A tryptophan on an exposed helix was the most distinctive residue of the site on this target, a DUF721 domain-containing protein from an Acidimicrobiales bacterium. The binder was a 121-residue nanobody. All structures and binding effects described here were predicted by computation, and none was measured.

Target sequence: MTRRRQPYDGPKRIQGGVERVMKHLHAPKVDVVQALFADWEGCVGELIAAHSRPVGVADGTLSIEVDEAAWASELAWMSGELIERISTRLDTNEINEISVKLTR

Starting nanobody: QVQLVESGGGLVQAGGSLRLSCAASGRTSGIDEMGWFRQAPGKEREFVAVVFWDQGSADYAHSVKGRFTISRDNAKNTVYLQMNSLKPEDTAVYYCAVLANVNGELSNPYWGQGTQVTVSS

Modelled complex:
């Protein structure tokens, strides 16, 4: 899993001689969670995002809440595909399981 | 922590019938759904049928609707797939799968080892 995720906000042409500090950014678990929450629709697509939200990531498990029982079933059945999509988009291997529940 | 044991696969001529069975054992409390998927050589695994455990209602892939019937026996934690009017394109490894509800949450499915169904012309 070495393919890097393309930044969501896309490249913006930097004009002039602004040389930003070349900090080596690390992707700790906090960074992955922040990226997931910021780009949920990008990770799962518009339709799924309209009916779901991420809750958090703990011990390799992504917790998701949905607004209908049918969506909980659908996301659980496609959990392997969701993990692959999210892992590729965020360039991470920190998510290995999906847990889905209905919003109370 | 669920073990799935499939049976009933085999070789059958086109137009024939087979009945698959899948028994769940181990930690079987909280079964939400059980069903069948299949994978033909060189193809991705595809949905075939599912039964919702509490209600007993079923859903089917379009390609098998009217020919396949899924049913369940709650007392035995077993799901069945009656396959009628079989076609060569139904040839695949058939996998039993289960979704468990644990404390209101659904997680990744448990999968069986698969049983081969071969339909000859």
């Amino acid at each position: 899993m070495t393919r890097r995720r393309q930044p969501y906000d896309g490249p913006k042409r930097i004009q002039g001689g602004v040389e930003r500090v070349m900090k080596h950014l690390h992707a700790p678990k906090v960074d992955v969670v922040q990226a997931l929450f910021a780009d949920w629709e990008g990770c799962v697509g518009e339709l799924i995002a309209a009916h779901s939200r991420p809750v958090g990531v703990a011990d390799g498990t992504l917790s998701i809440e949905v607004d209908e029982a049918a969506w909980a079933s659908e996301l659980a059945w496609m959990s392997g595909e969701l993990i692959e999509r999210i892992s590729t988009r965020l360039d991470t291997n920190e998510i290995n399981e999906i847990s889905v529940k209905l919003t109370r | 922590q669920v073990q799935l044991v499939e049976s009933g696969g085999g070789l059958v001529q086109a137009g024939g019938s087979l009945r698959l069975s899948c028994a769940a054992s181990g930690r079987t409390s909280g079964i939400d759904e059980m069903g069948w998927f299949r994978q033909a050589p060189g193809k991705e695994r595809e949905f075939v049928a599912v039964v919702f455990w509490d209600q007993g209602s079923a859903d089917y892939a379009h390609s098998v609707k009217g020919r396949f019937t899924i049913s369940r026996d709650n007392a035995k934690n077993t799901v069945y797939l009656q396959m009628n009017s079989l076609k060569p394109e139904d040839t695949a490894v058939y996998y039993c799968a289960v979704l468990a509800n644990v404390n209101g949450e659904l997680s990744n499915p448990y999968w069986g080892q698969g049983t081969q169904v071969t339909v000859s012309s």

Residues are numbered sequentially along each chain, not by an antibody scheme. In the starting model, the target's tryptophan, W77, was surrounded by binder residues from CDR1, CDR2, CDR3 and the framework, and CDR3 also ran along the target strand from E97 to K101. Each round made one mutation in the reference, the best design up to that point.

## Round 1: E33→H

Binder E33, in CDR1, hydrogen-bonded to target S73 and W77 and lay against the tryptophan. In the E33→H variant, the predicted interaction with the target was greatly weakened. No reliable binding mode emerged. Histidine probably could not reproduce the reach and hydrogen-bond geometry of the carboxylate.

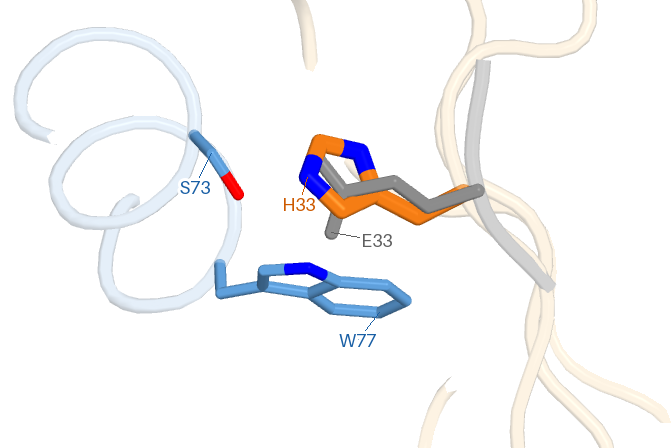
E33→H laid onto the reference pose near target S73 and W77, with the old side chain gray, the new one orange and target residues blue. The close-ups each come from a single predicted structure, whose polar contacts are dashed; the text goes by what most predictions agree on, which may be fewer bonds.

## Round 2: N108→G

In CDR3, N108 rested against target E97 and hydrogen-bonded to the backbone of target I98. For N108→G, computed binding was roughly steady, and the reference stayed as it was. The binder shifted, and the glycine backbone formed a hydrogen bond to target S79, which may have offset the lost side chain.

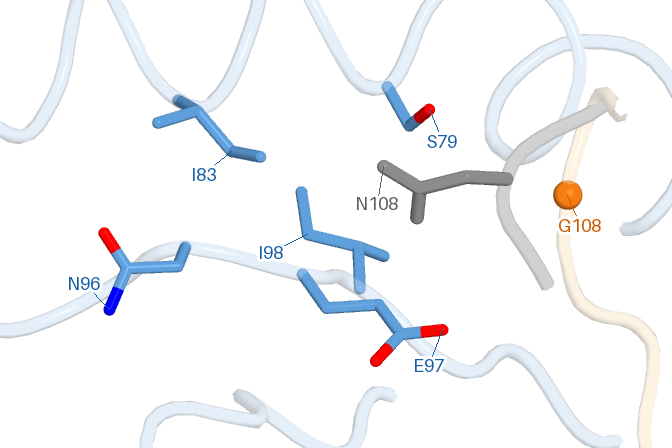
N108→G with target S79, I83, N96, E97 and I98.

## Round 3: P109→I

The ring of CDR3 residue P109 sat against target W77. Following P109→I, the target was predicted to be bound far worse than by the reference. The complex could not be modelled with confidence. A branched side chain may have fitted poorly beside the tryptophan, or the loop may have needed proline's rigidity.

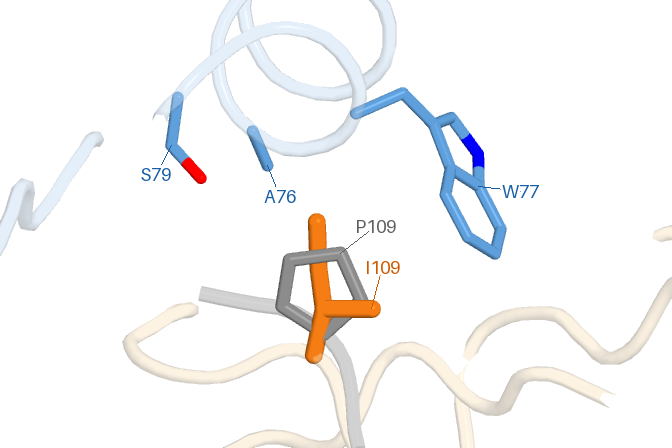
P109→I laid onto the reference pose, with target A76, W77 and S79.

## Round 4: L106→M

Binder L106, in CDR3, bridged two parts of the target: its side chain covered A72 and A76 on the helix, while its backbone hydrogen-bonded to that of V100 on the strand. The L106→M mutation largely spared predicted affinity but was not carried forward. In a shifted pose, methionine kept those contacts and added target S73, while binder E105 settled against target S99. A flexible hydrophobic side chain of similar size seemed an adequate substitute.

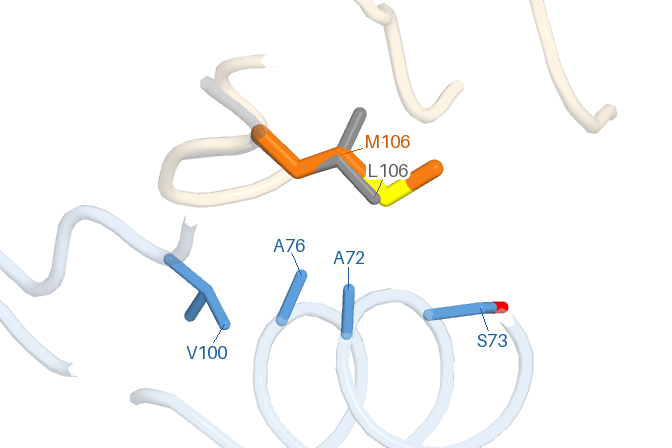
L106→M with target A72, S73, A76 and V100.

## Round 5: L106→D

Aspartate next replaced the binder leucine that covered target A72 and A76. In the L106→D variant, the modelled interaction was severely weakened. There was no dependable pose to inspect, but a short, charged side chain would likely pay heavily for leaving water to sit on two methyl groups.

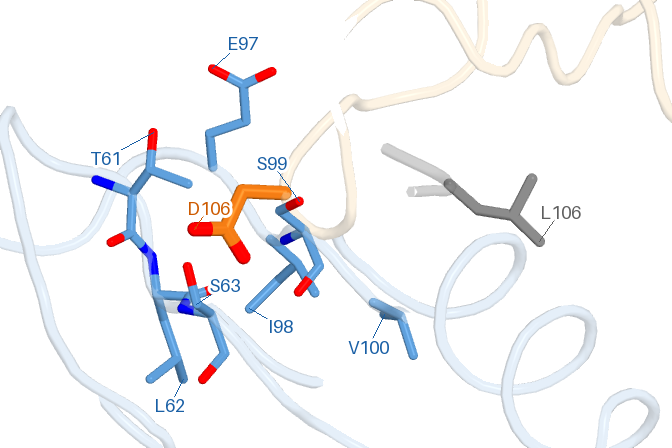
L106→D laid onto the reference pose, with target T61 to S63 and E97 to V100.

## Round 6: P109→Y

Tyrosine took the place of the CDR3 proline beside target W77. For P109→Y, predicted binding was much lower. The variant found no convincing position on the target. Aromatic rings can pair well with tryptophan, but this one may have lacked room, and it also removed proline's restraint on the backbone.

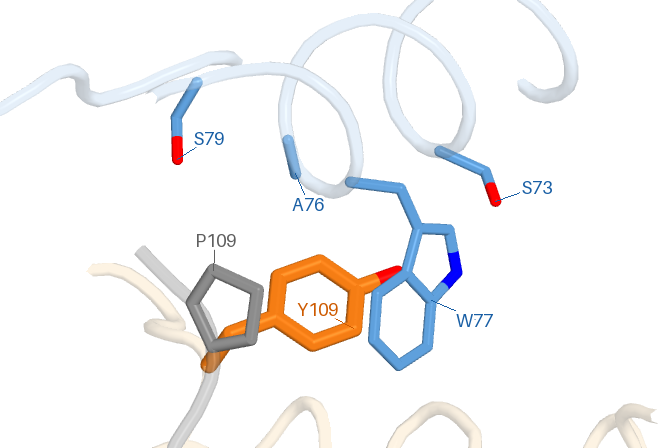
P109→Y laid onto the reference pose, with target S73, A76, W77 and S79.

## Round 7: L106→V

This mutation shortened the binder side chain spanning target A72 and A76 while keeping it hydrophobic. Following L106→V, the target was expected to be bound worse than by the reference. Valine retained target A76 and the backbone bond to V100 but lost A72. As the pose shifted, binder L99 reached target S73 and binder N108 paired backbones with target I98, apparently without making up for the shorter reach.

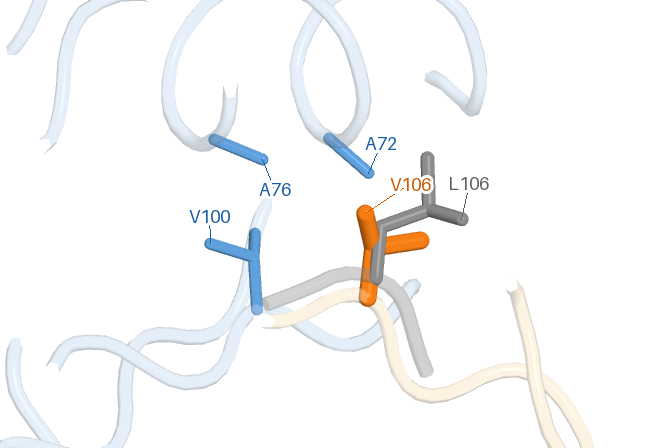
L106→V with target A72, A76 and V100, the reference laid onto the new pose.

## Round 8: P109→D

A small, charged residue replaced binder P109 at its contact with target W77. The P109→D mutation badly compromised predicted affinity, leaving no trustworthy model of the complex. With aliphatic, aromatic and acidic replacements faring alike, the likeliest common cause was the loss of proline's compact ring and constrained backbone.

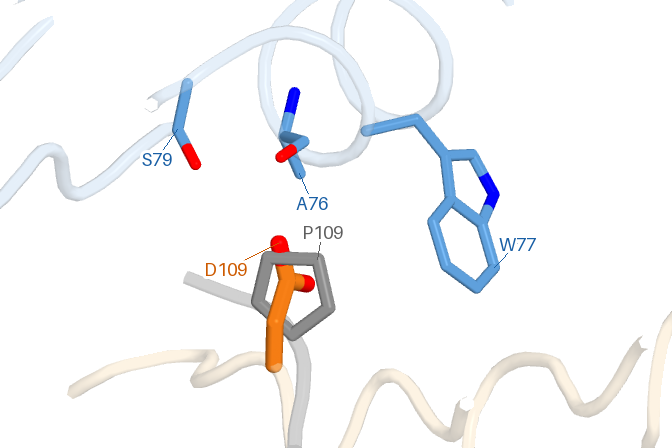
P109→D laid onto the reference pose, with target A76, W77 and S79.

## Round 9: E105→A

E105, in CDR3, hydrogen-bonded to target S99 and lay against target K101. In the E105→A variant, the predicted interaction was strengthened, and this design became the reference. Alanine only grazed target S99, V100 and K101, so the contacts did not explain the gain. Possibly the glutamate had cost more to desolvate and hold still than its interactions returned.

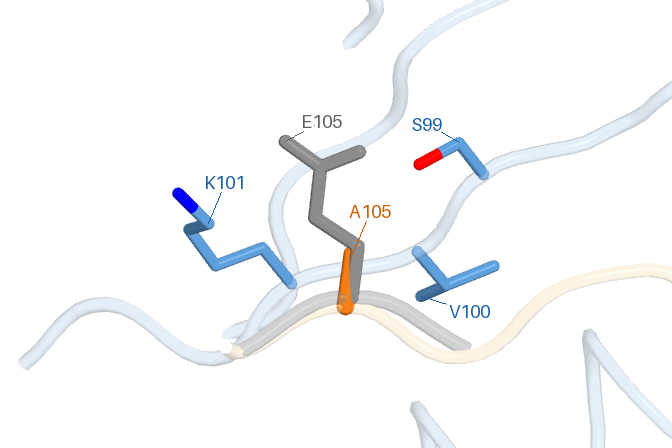
E105→A with target S99, V100 and K101, the previous reference laid onto the new pose.

## Round 10: L99→I

With A105 now in place, isoleucine replaced L99, a CDR3 residue nestled against target A76 and W77. For L99→I, computed binding was about steady, and the mutation was not kept. Both contacts survived a shift in pose, and binder N108 gained a backbone-to-backbone hydrogen bond with target I98. Hydrophobic bulk seemed to matter more here than the position of the branch.

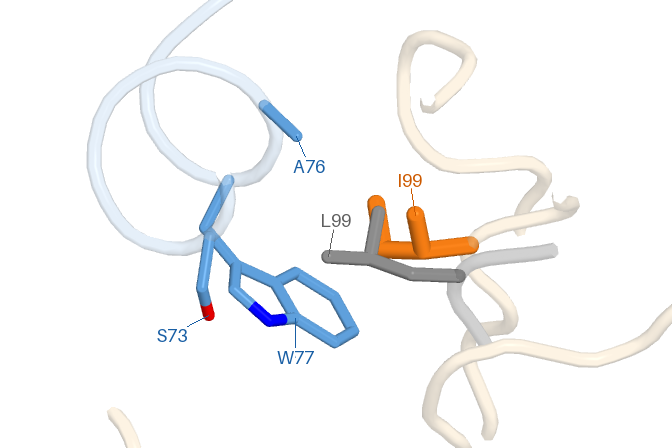
L99→I with target S73, A76 and W77.

## Round 11: N108→K

Lysine was placed where binder N108 touched target E97 and bonded to the backbone of target I98. Following N108→K, the target was predicted to be bound less well than by the reference. The pose moved, and lysine formed a salt bridge with E97 but lost the bond to I98. Since glycine had been tolerated, asparagine itself was not essential. An exposed ion pair may simply have been a poor return for accommodating a long side chain.

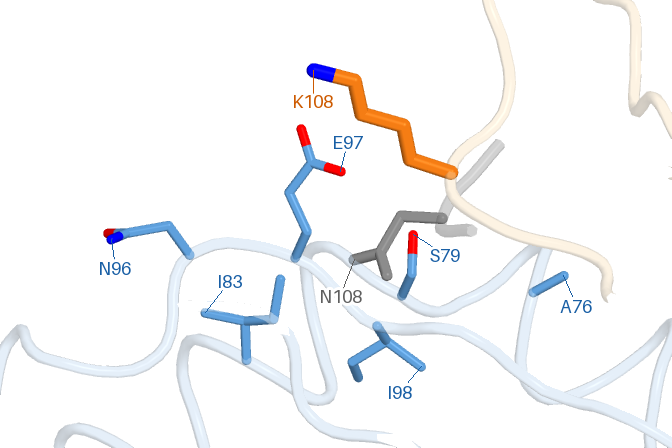
N108→K with target A76, S79, I83 and N96 to I98.

## Round 12: L99→A

Binder L99, in contact with target A76 and W77, was trimmed to a methyl side chain. The L99→A mutation sharply compromised modelled affinity, and the binder could no longer be placed reliably. Together with the isoleucine result, this suggested that a substantial hydrophobic side chain was needed to fill the space beside the tryptophan.

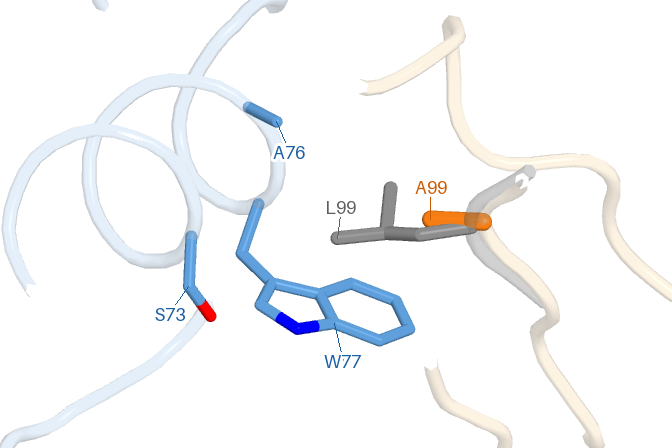
L99→A laid onto the reference pose, with target S73, A76 and W77.

## Round 13: F52→D

F52, in CDR2, made only glancing contact with target S73. In the F52→D variant, the computed interaction was greatly weakened. The pose shifted, and aspartate just brushed target R3. Such slight contacts did not account for so large a loss. The phenyl ring may have supported neighbouring binder loops, or the added charge may have been unwelcome near binder E33.

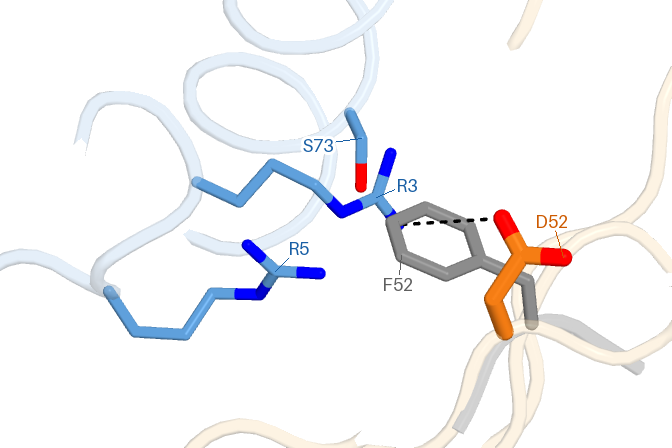
F52→D with target R3, R5 and S73.

## Round 14: L106→R

Arginine brought length and positive charge to the binder position covering target A72 and A76. For L106→R, predicted binding was lower. The new residue touched target A72 and S73 and kept the backbone bond to V100, but lost A76. Its aliphatic stem probably stood in for leucine only in part.

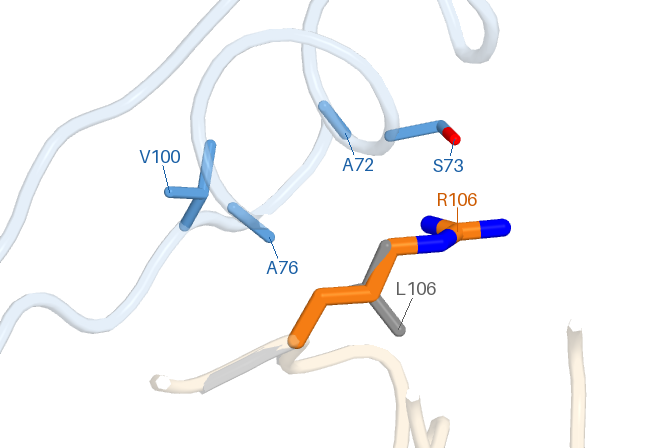
L106→R with target A72, S73, A76 and V100.

## Round 15: N103→Q

CDR3 residue N103 lay at the edge of the interface, just within reach of target K101. Following N103→Q, the target was expected to be bound about as well as by the reference, which was retained. Glutamine made the same faint contact, so the extra methylene presumably had little to act on.

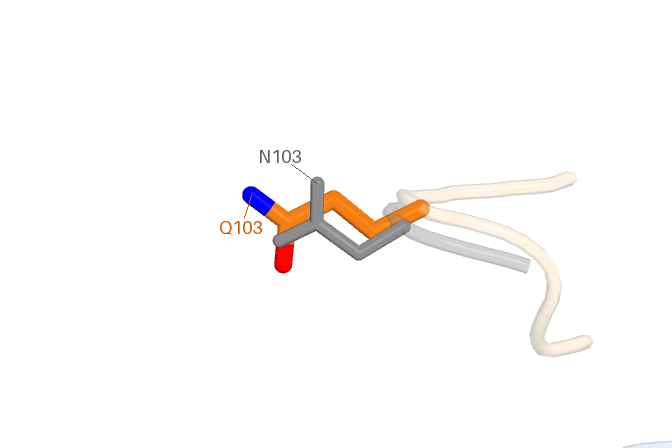
N103→Q, with no target residue close enough to be drawn.

## Round 16: V50→W

V50, in CDR2, offered a small hydrophobic surface to target W77. The V50→W mutation heavily compromised predicted affinity. No credible bound arrangement was found. The much larger side chain probably took up space that the target's own tryptophan needed.

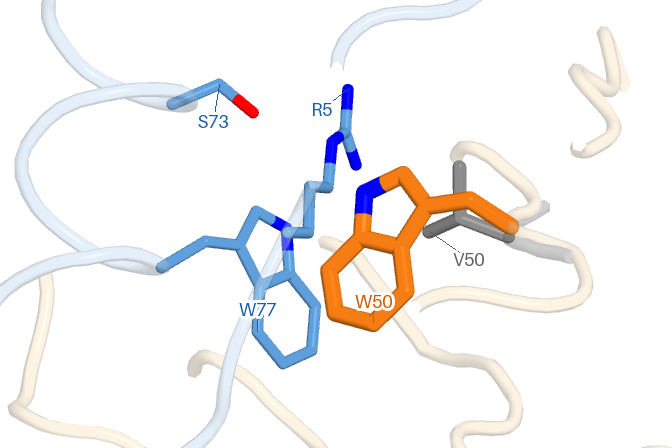
V50→W laid onto the reference pose, with target R5, S73 and W77.

## Round 17: G104→L

G104, in CDR3, lightly touched target V100 and K101. In the G104→L variant, the modelled interaction was weakened. Leucine kept only a marginal contact with K101 and gained no real packing. Glycine may have let the loop turn in a way that leucine resisted.

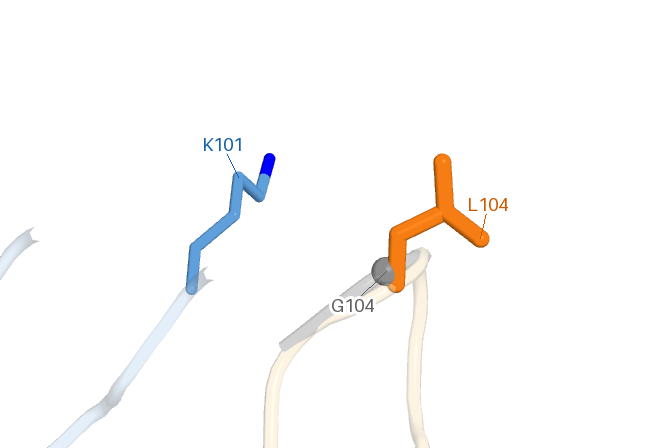
G104→L with target K101.

## Round 18: S107→G

Between binder L106 and N108, S107 skimmed target A76, I98 and S99. For S107→G, predicted binding was higher, and the mutation joined E105→A in a new reference. Glycine made only light contact with A76 and I98, so no added interaction explained the result. A freer backbone may have helped its neighbours settle against the target.

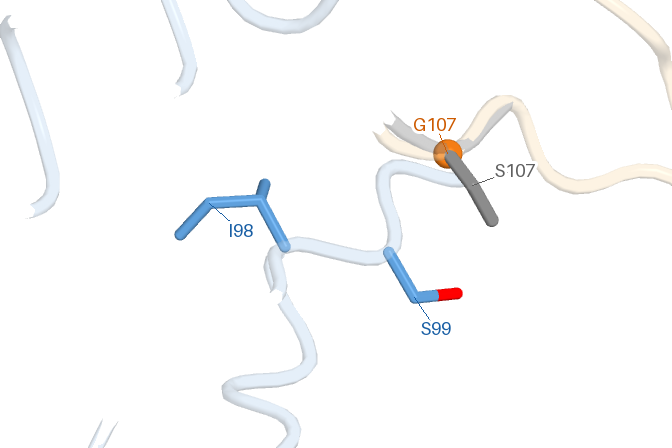
S107→G with target I98 and S99.

## Round 19: L106→N

Asparagine, polar but uncharged, replaced the binder leucine over target A72 and A76. Following L106→N, the target was predicted to be bound worse than by the reference. The backbone bond to target V100 persisted and binder L99 reached target S73, but both alanine contacts were gone. As with the other variants here, covering both alanines appeared to be what counted.

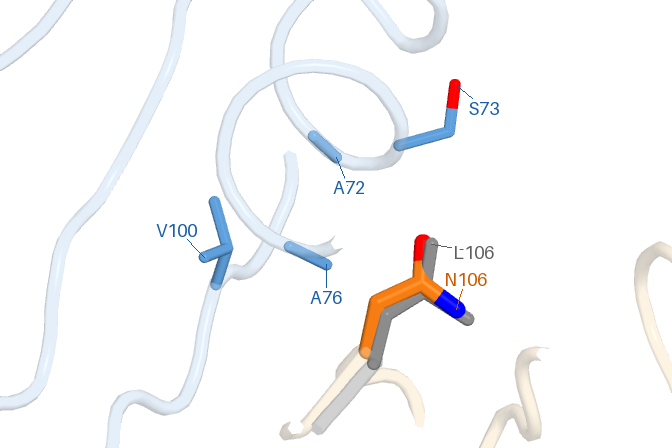
L106→N with target A72, S73, A76 and V100, the reference laid onto the new pose.

## The resulting design

The best design carried E105→A and S107→G and was predicted to bind far better than the starting nanobody.

Final sequence: QVQLVESGGGLVQAGGSLRLSCAASGRTSGIDEMGWFRQAPGKEREFVAVVFWDQGSADYAHSVKGRFTISRDNAKNTVYLQMNSLKPEDTAVYYCAVLANVNGALGNPYWGQGTQVTVSS

Its interface was modelled with confidence and retained the contacts around target W77. Binder P109 now also rested on target A76, and framework residue E44 formed a salt bridge with target R13, although neither contact could be traced to a particular mutation.

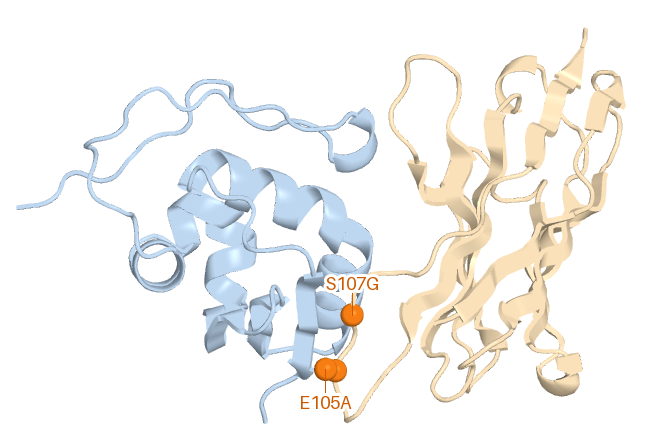
The final complex, with the target pale blue, the binder pale orange and the side chains changed by E105→A and S107→G as orange spheres.

## What the predictions favored

Above all, the predictions favored a close-fitting pocket for target W77. On the binder, that meant a hydrogen-bonding glutamate at 33, a small hydrophobic residue such as valine at 50, leucine or isoleucine at 99, and proline at 109. Binder F37 and A97 also lined the pocket but were never varied, while F52 seemed more important than its slight contact implied.

The second anchor was binder position 106, where leucine or methionine covered target A72 and A76 while the backbone paired with target V100. Around it, small binder residues were favored: glycine at 104, alanine at 105 and glycine at 107. Position 108 accepted asparagine or glycine, and 103 either amide.

The binder changes to avoid, by these predictions, were histidine at 33, replacing P109, shrinking L99, adding much bulk at 50 or 104, aspartate at 52, lysine at 108, and a short, polar or charged side chain at 106. Along the target strand, polar side-chain contacts were an unreliable guide, and the preferred binder offered a lean loop with one well-fitted hydrophobic anchor.